# Designing a minibinder against an HPt domain-containing protein from Gimesia

Target sequence: MSNSNTTNKAGQWHLIDGGRILDMAIGDTDFLAELIDLFLSIVPEQMCEISLAIERKDAATLAITAHGFKGTVANYTKAEPYLLLQELEDLGKSNRLQEASISYVELENEMQELISELNMFMAQVCH

Starting binder, 64 residues: MSPKKQMVFELLKVVIKLAKQLREAGNPSKFARELYELYAKGLEKKVKEAGVSPEEVLEMAKTI

A model of the two together, with the target as the first chain:
């Protein structure tokens, strides 16, 4: 049950808040893994929908999808992935799709880092 | 309250909150439904593990 790495110590995690994530699972690491797996299962679909909205210049869909995905990501991080989704939502609301493409590329990179951190976090708290 | 019963209580708070959100949404997302179902399953598991009776779960719920 002990989780020496559940608090967000300075420099250990760039993106996630380990203490918040473990609290979300009520200290149950098996349940934590199920919650993270559910989140990871929706990431490809959400990223694809954002990319298609940008490609199709669909500002309304961009804003709506980024908003919803931002809320889901907020469970795990308020760092770059969250901030980029907020930026994408705002760009959709202002119909500035050229800038959205740049933000999307940055989001792709930051989302891969978030996935990596979540996998590493699970490995530490489950083993 | 024992650690196992405390986990039941915390899970129960989350399940009640999510159930209210689903009821109020009208057309909840797939993620929202799956999240609720996952927490509900987790609650059932912890209730069984903690030996908490249905009556005790109801009493916990009244405090929320």
């Amino acid at each position: 049950m002990s989780n020496s790495n559940t608090t967000n110590k300075a420099g250990q995690w760039h993106l996630i808040d380990g203490g918040r994530i473990l609290d979300m699972a009520i200290g149950d690491t098996d349940f934590l893994a199920e919650l993270i797996d559910l989140f990871l299962s929706i990431v490809p679909e959400q990223m694809c929908e954002i990319s298609l909205a940008i490609e199709r210049k669909d500002a309304a869909t961009l804003a709506i999808t980024a908003h919803g995905f931002k809320g889901t990501v907020a469970n795990y991080t308020k760092a770059e992935p969250y901030l980029l989704l907020q930026e994408l939502e705002d760009l959709g609301k202002s119909n500035r799709l050229q800038e959205a493409s740049i933000s999307y590329v940055e989001l792709e990179n930051e989302m891969q880092e978030l996935i990596s951190e979540l996998n590493m976090f699970m490995a530490q708290v489950c083993h | 309250m024992s650690p196992k019963k405390q986990m039941v209580f915390e899970l129960l708070k989350v399940v009640i909150k999510l159930a209210k959100q689903l009821r109020e949404a009208g057309n909840p997302s797939k993620f929202a439904r799956e999240l609720y179902e996952l927490y509900a399953k987790g609650l059932e598991k912890k209730v069984k593990e903690a030996g908490v009776s249905p009556e005790e779960v109801l009493e916990m719920a009244k405090t929320i």

Every structure and every effect on binding described here is computed, and none is measured in an experiment.

## Round 1: E34D and K46E

Predicted affinity after E34D and K46E falls sharply, and the binder can no longer be placed reliably. Both sites lie on its second helix, where E34 rests against target L38 and K46 forms a salt bridge with target D28. Aspartate shortens the first side chain, while glutamate puts a negative charge near another. Repulsion is plausible, though either swap could be responsible.

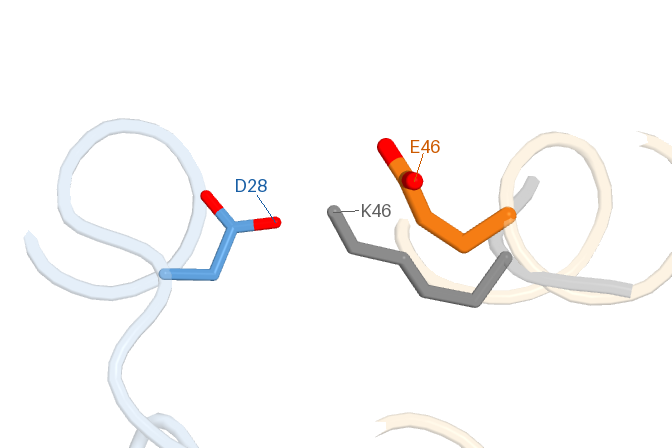
K46E near target D28, with the variant laid onto the earlier pose, the old side chain gray, the new one orange and target residues blue. Dashes in these pictures mark polar contacts in a single prediction; the text follows the consensus of the predictions, so the two can differ.

## Round 2: F31M and Y39H

Consider F31M with Y39H, which greatly worsens predicted binding and leaves the pose uncertain. Binder F31 sits against target L38, I42 and T72. Binder Y39 touches target F31 and L35 and hydrogen-bonds to the backbone of target M24. Methionine remains hydrophobic, but histidine is smaller and more polar than tyrosine, so it may cover its nonpolar patch poorly.

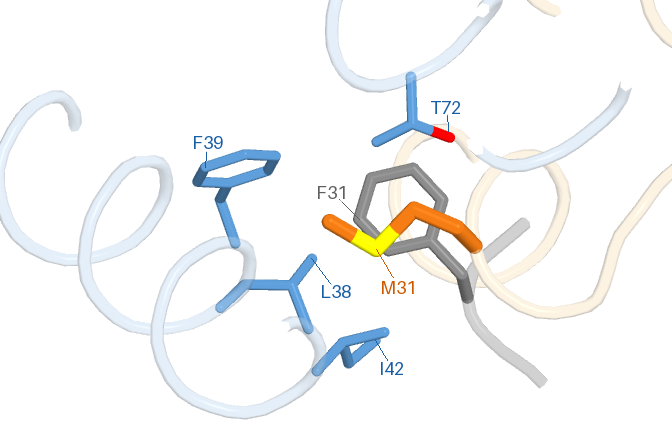
F31M beside target L38, F39, I42 and T72.

## Round 3: L11T and Y39L

The L11T, Y39L variant shows a large predicted loss in affinity, with no dependable binding mode. L11, on the binder's first helix, leans on I26 in a target loop, and threonine offers less hydrocarbon there. Leucine at 39 gives up both ring and hydroxyl. Together they probably thin the packing around this part of the target.

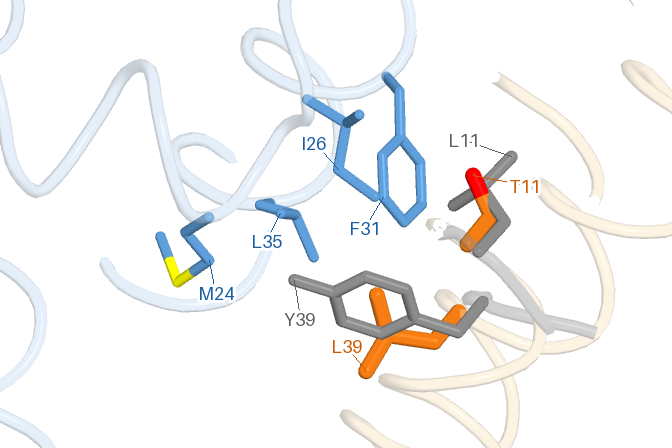
Y39L and L11T with target M24, I26, F31 and L35.

## Round 4: G26K and G42A

Predicted affinity after G26K and G42A rises substantially, and this design becomes the current lead. Binder position 26, in a loop, has no persistent target contact before or after. On the second helix, the new methyl group of A42 reaches target F31, where glycine made no steady contact. Alanine also favors helices more than glycine does. That makes G42A the likelier contributor, although the pair is not separated.

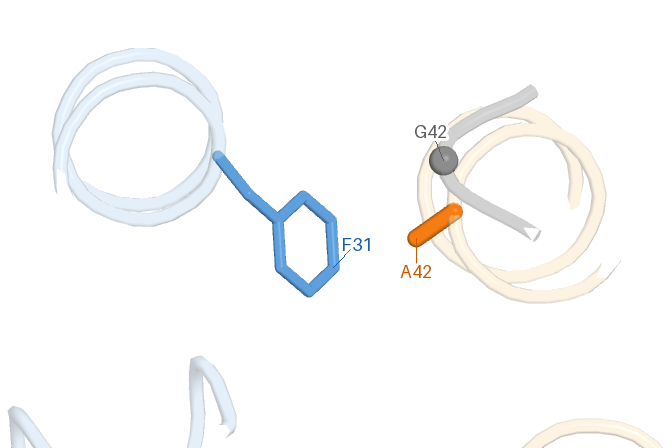
G42A next to target F31.

## Round 5: L35M and L38I

L35M with L38I is expected to weaken binding severely, and no convincing complex emerges. Binder L35 touches target L38, while binder L38 nestles among target E34, L35 and L38. Both replacements are hydrophobic, so shape is the likelier problem. Isoleucine branches right beside the backbone and may not fill the space as leucine does.

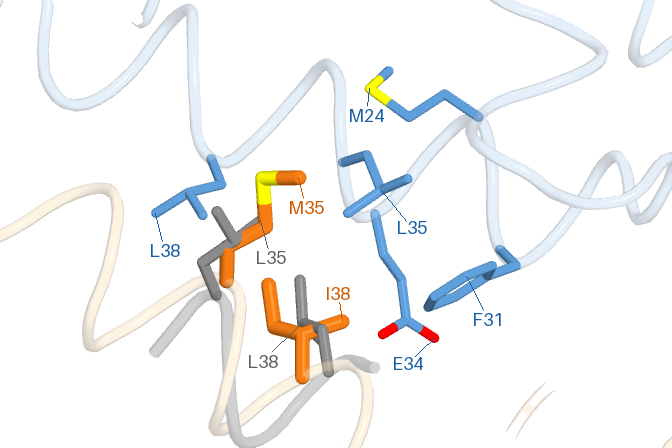
L38I and L35M among target M24, F31, E34, L35 and L38.

## Round 6: F31Y and L35A

The variant carrying F31Y and L35A loses much of its computed affinity and has no well-defined pose. Tyrosine adds a hydroxyl to the ring that meets target L38, I42 and T72, and alanine removes most of a neighboring side chain that also meets target L38. Either could disturb this largely nonpolar contact.

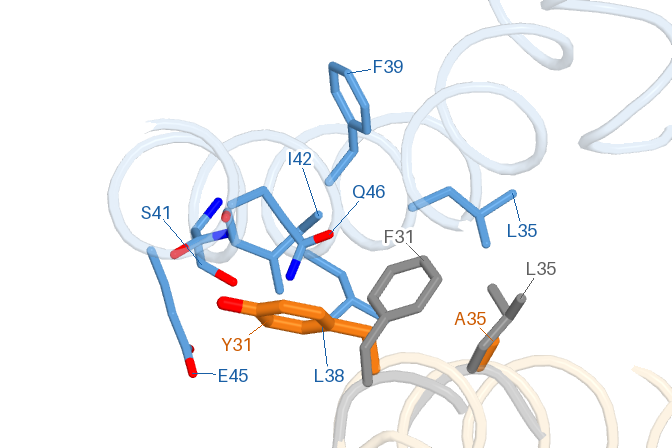
F31Y and L35A, laid onto the earlier pose, near target L35, L38, F39 and I42.

## Round 7: L38T and A42F

After L38T and A42F, predicted affinity is much lower. The binder shifts, and T38 touches target F31 in place of the leucine's partners, target E34, L35 and L38. F42 keeps alanine's contact with target F31 and extends to target D28. The added bulk apparently cannot make up for a short, polar residue at 38.

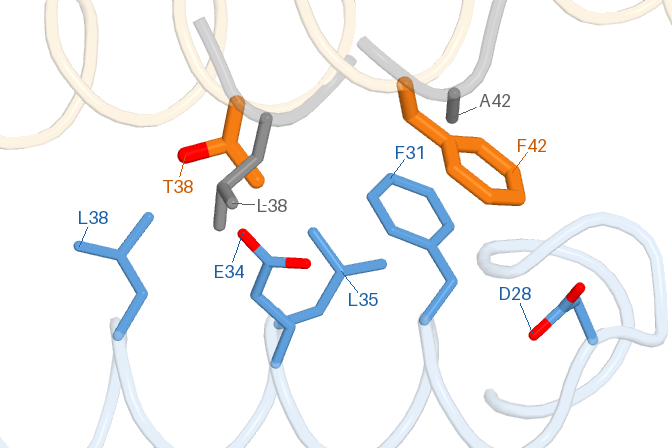
L38T and A42F with target D28, F31, E34, L35 and L38.

## Round 8: F31L and Y39T

Take F31L with Y39T, which markedly worsens modelled binding and leaves the binder's placement unresolved. Leucine offers target L38, I42 and T72 a smaller surface than phenylalanine. Threonine has a hydroxyl, but is too short to stand in for tyrosine against target M24, F31 and L35. Lost nonpolar coverage is a reasonable explanation.

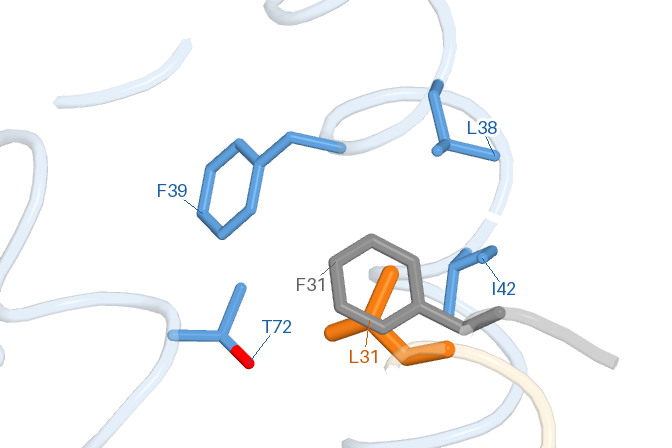
F31L facing target L38, F39, I42 and T72.

## Round 9: L38F and K45R

The L38F, K45R variant suffers a heavy predicted loss in affinity, and its docking is unreliable. In the current lead, K45 on the second helix forms a salt bridge with target D28, and arginine preserves that charge. Suspicion therefore falls more on the rigid ring at 38, which may fit badly among target E34, L35 and L38.

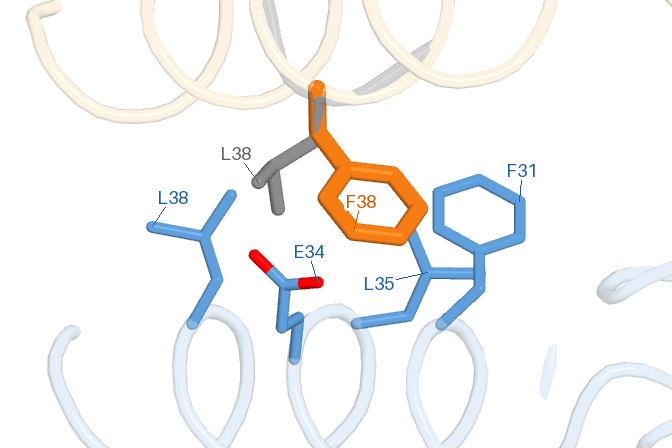
L38F, laid onto the earlier pose, beside target F31, E34, L35 and L38.

## Round 10: L11Y and A32M

Predicted affinity after L11Y and A32M improves, and both swaps join the current lead. Y11 retains leucine's contact with target I26, reaches target F31, and hydrogen-bonds to target D28 and the backbone of target A25. A ring tipped with a hydroxyl suits this mixed surface.

Binder position 32, on the second helix, has no lasting target contact either way, so tyrosine probably drives the gain, though it is not tested alone. Binder E10 also now meets target I26, and binder L38 meets target F31.

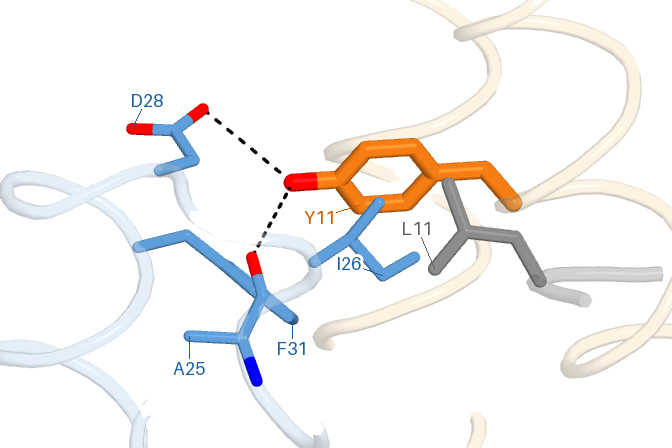
L11Y with target A25, I26, D28 and F31.

## Round 11: M7A and L38E

Now consider M7A with L38E, which strongly worsens predicted binding. Shortening M7 on the first helix removes its contact with target I26, and binder E10 loses that contact too. The pose moves, with E38 hydrogen-bonding to target N75 instead of occupying the leucine's site. A carboxylate is probably unwelcome among those nonpolar side chains and beside target E34.

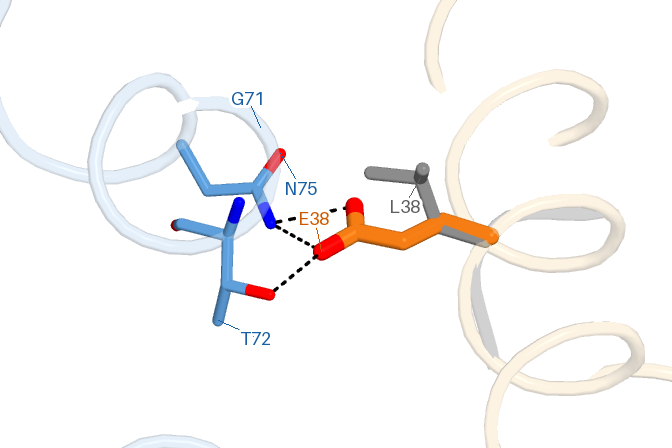
L38E near target G71, T72 and N75, with the old binder laid onto the new pose.

## Round 12: M7Q and Y39F

The M7Q, Y39F variant shows essentially no change in computed affinity, so the current lead stays. Q7 only grazes target I26. F39 lacks the hydrogen bond to the target M24 backbone and no longer touches target L35, but lies against target M24 and F31. This suggests that the large hydrophobic ring matters more than its hydroxyl, and that M7 contributes modestly.

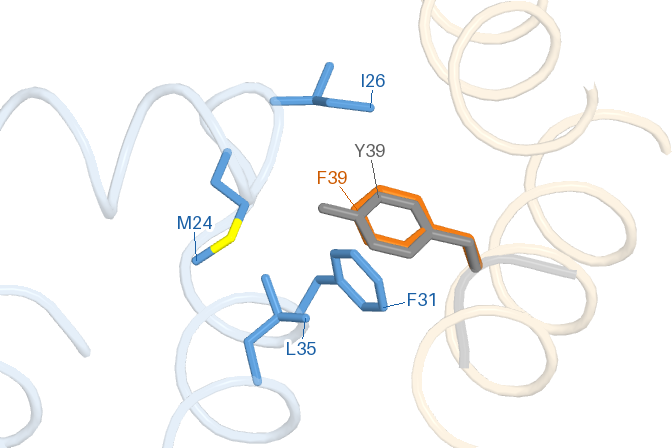
Y39F among target M24, I26, F31 and L35.

## Round 13: F31M and A42F

Predicted affinity after F31M and A42F is about the same, and neither swap is kept. In the current lead, binder F31 contacts target L38, T72 and Y76, whereas M31 contacts target L38, I42 and T72. F42 spreads across target D30, F31 and E34, while binder L35 and L38 both lose touch with target L38.

Gains and losses may cancel. Tolerance of these swaps points toward Y39H in round 2 and L38T in round 7, although the surrounding sequence has since changed.

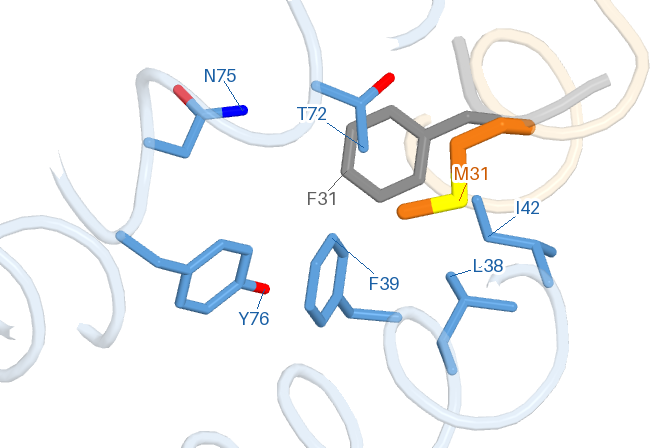
F31M with target L38, I42, T72 and Y76.

## Round 14: Y11N and L38V

Y11N with L38V is predicted to bind far more weakly. N11 still touches target I26, but loses tyrosine's hydrogen bonds and its contact with target F31. V38 keeps only target F31, and binder M7 and E10 come away from target I26. Both replacements seem too short to reach their predecessors' other partners.

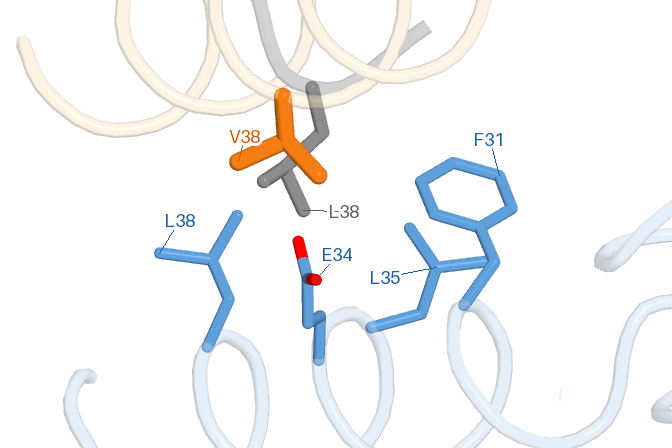
L38V beside target F31, E34, L35 and L38.

## Round 15: E34P and L35R

The E34P, L35R variant shows a loss in predicted affinity. P34 still rests on target L38, although proline can strain a helix. R35 trades leucine's contact with target L38 for a hydrogen bond to target N75, and binder S29 picks up target G68. The new contacts appear insufficient to offset lost packing, helix strain or both.

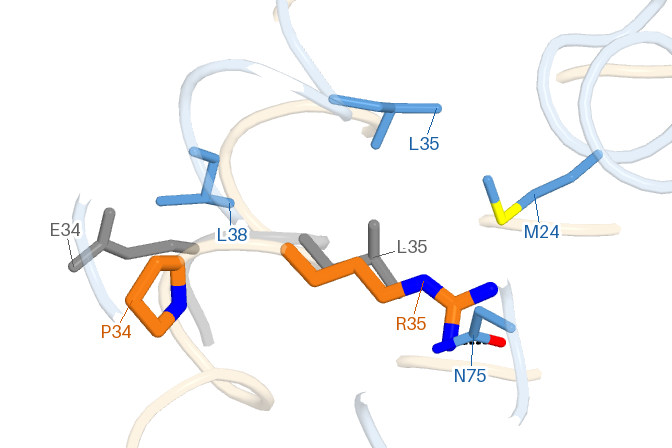
L35R and E34P near target M24, L35, L38 and N75.

## Round 16: F31S and E34L

For F31S with E34L, modelled affinity is reduced. Serine merely brushes target I42, where phenylalanine covered target L38, T72 and Y76. L34 maintains glutamate's contact with target L38, but binder L35 loses its own. The missing bulk at 31 is the likelier cause.

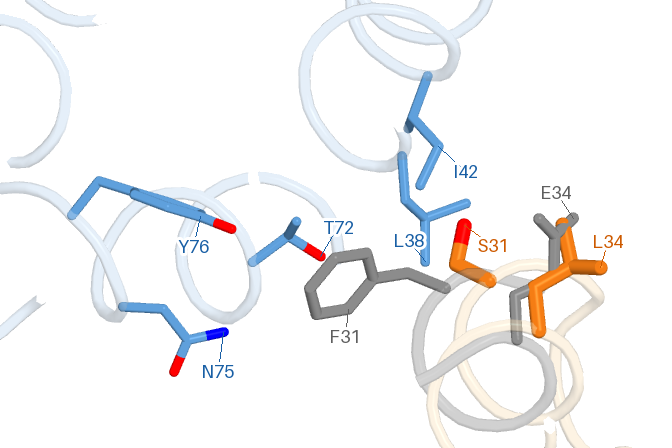
F31S and E34L with target L38, I42, T72, N75 and Y76.

## Round 17: L38F and A42T

Consider L38F with A42T, which sharply worsens predicted binding and yields no trustworthy pose. Phenylalanine again replaces the leucine that fits among target F31, E34, L35 and L38. Threonine sets a polar, branched group against target F31 and favors helices less than alanine. Round 9 also implicates L38F, but A42T may contribute.

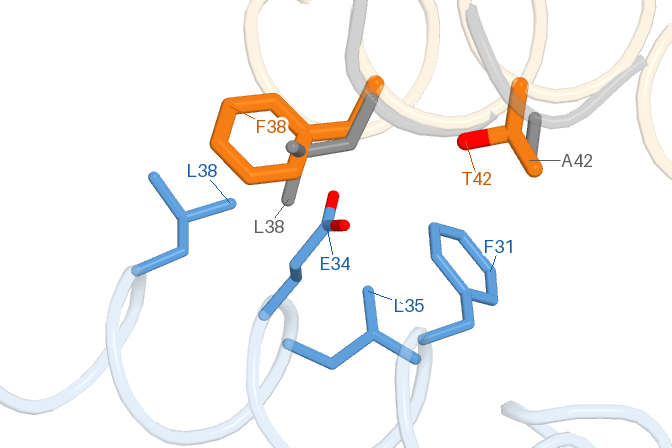
L38F and A42T facing target F31, E34, L35 and L38.

## What the predictions favor

The best design is the lead from round 10, carrying L11Y, G26K, A32M and G42A. Its predicted binding is far better than that of the starting binder, and its interface is modelled with confidence.

Final sequence: MSPKKQMVFEYLKVVIKLAKQLREAKNPSKFMRELYELYAKALEKKVKEAGVSPEEVLEMAKTI

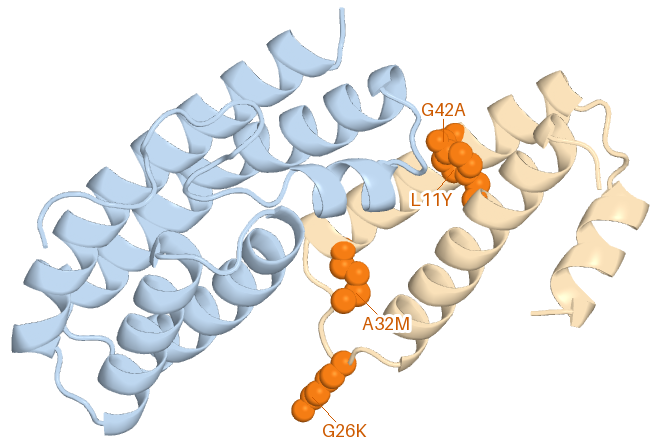
The final complex, with the target pale blue, the binder pale orange and side chains that differ from the start as orange spheres.

The predictions favor a helix that covers the target's nonpolar surface around F31, L35 and L38. Binder position 38 looks the most demanding and wants leucine: every variant with a replacement there fares far worse, though each carries a second swap. Position 39 favors tyrosine or phenylalanine over histidine, leucine or threonine. Position 31 wants a sizeable hydrophobic residue, with phenylalanine preferred and methionine tolerated alongside F42. Leucine remains the best-supported choice at 35, and alanine at 42 adds contact with target F31.

Around that core, the models favor tyrosine at binder position 11, which combines packing against target I26 and F31 with hydrogen bonds to target A25 and D28. Binder K30, K41 and K46 form salt bridges with target E45, E34 and D28, respectively, although their individual value is untested. The predictions argue against negative charge facing those acids, proline within the contact helix, and small or charged residues in place of the central hydrophobic side chains.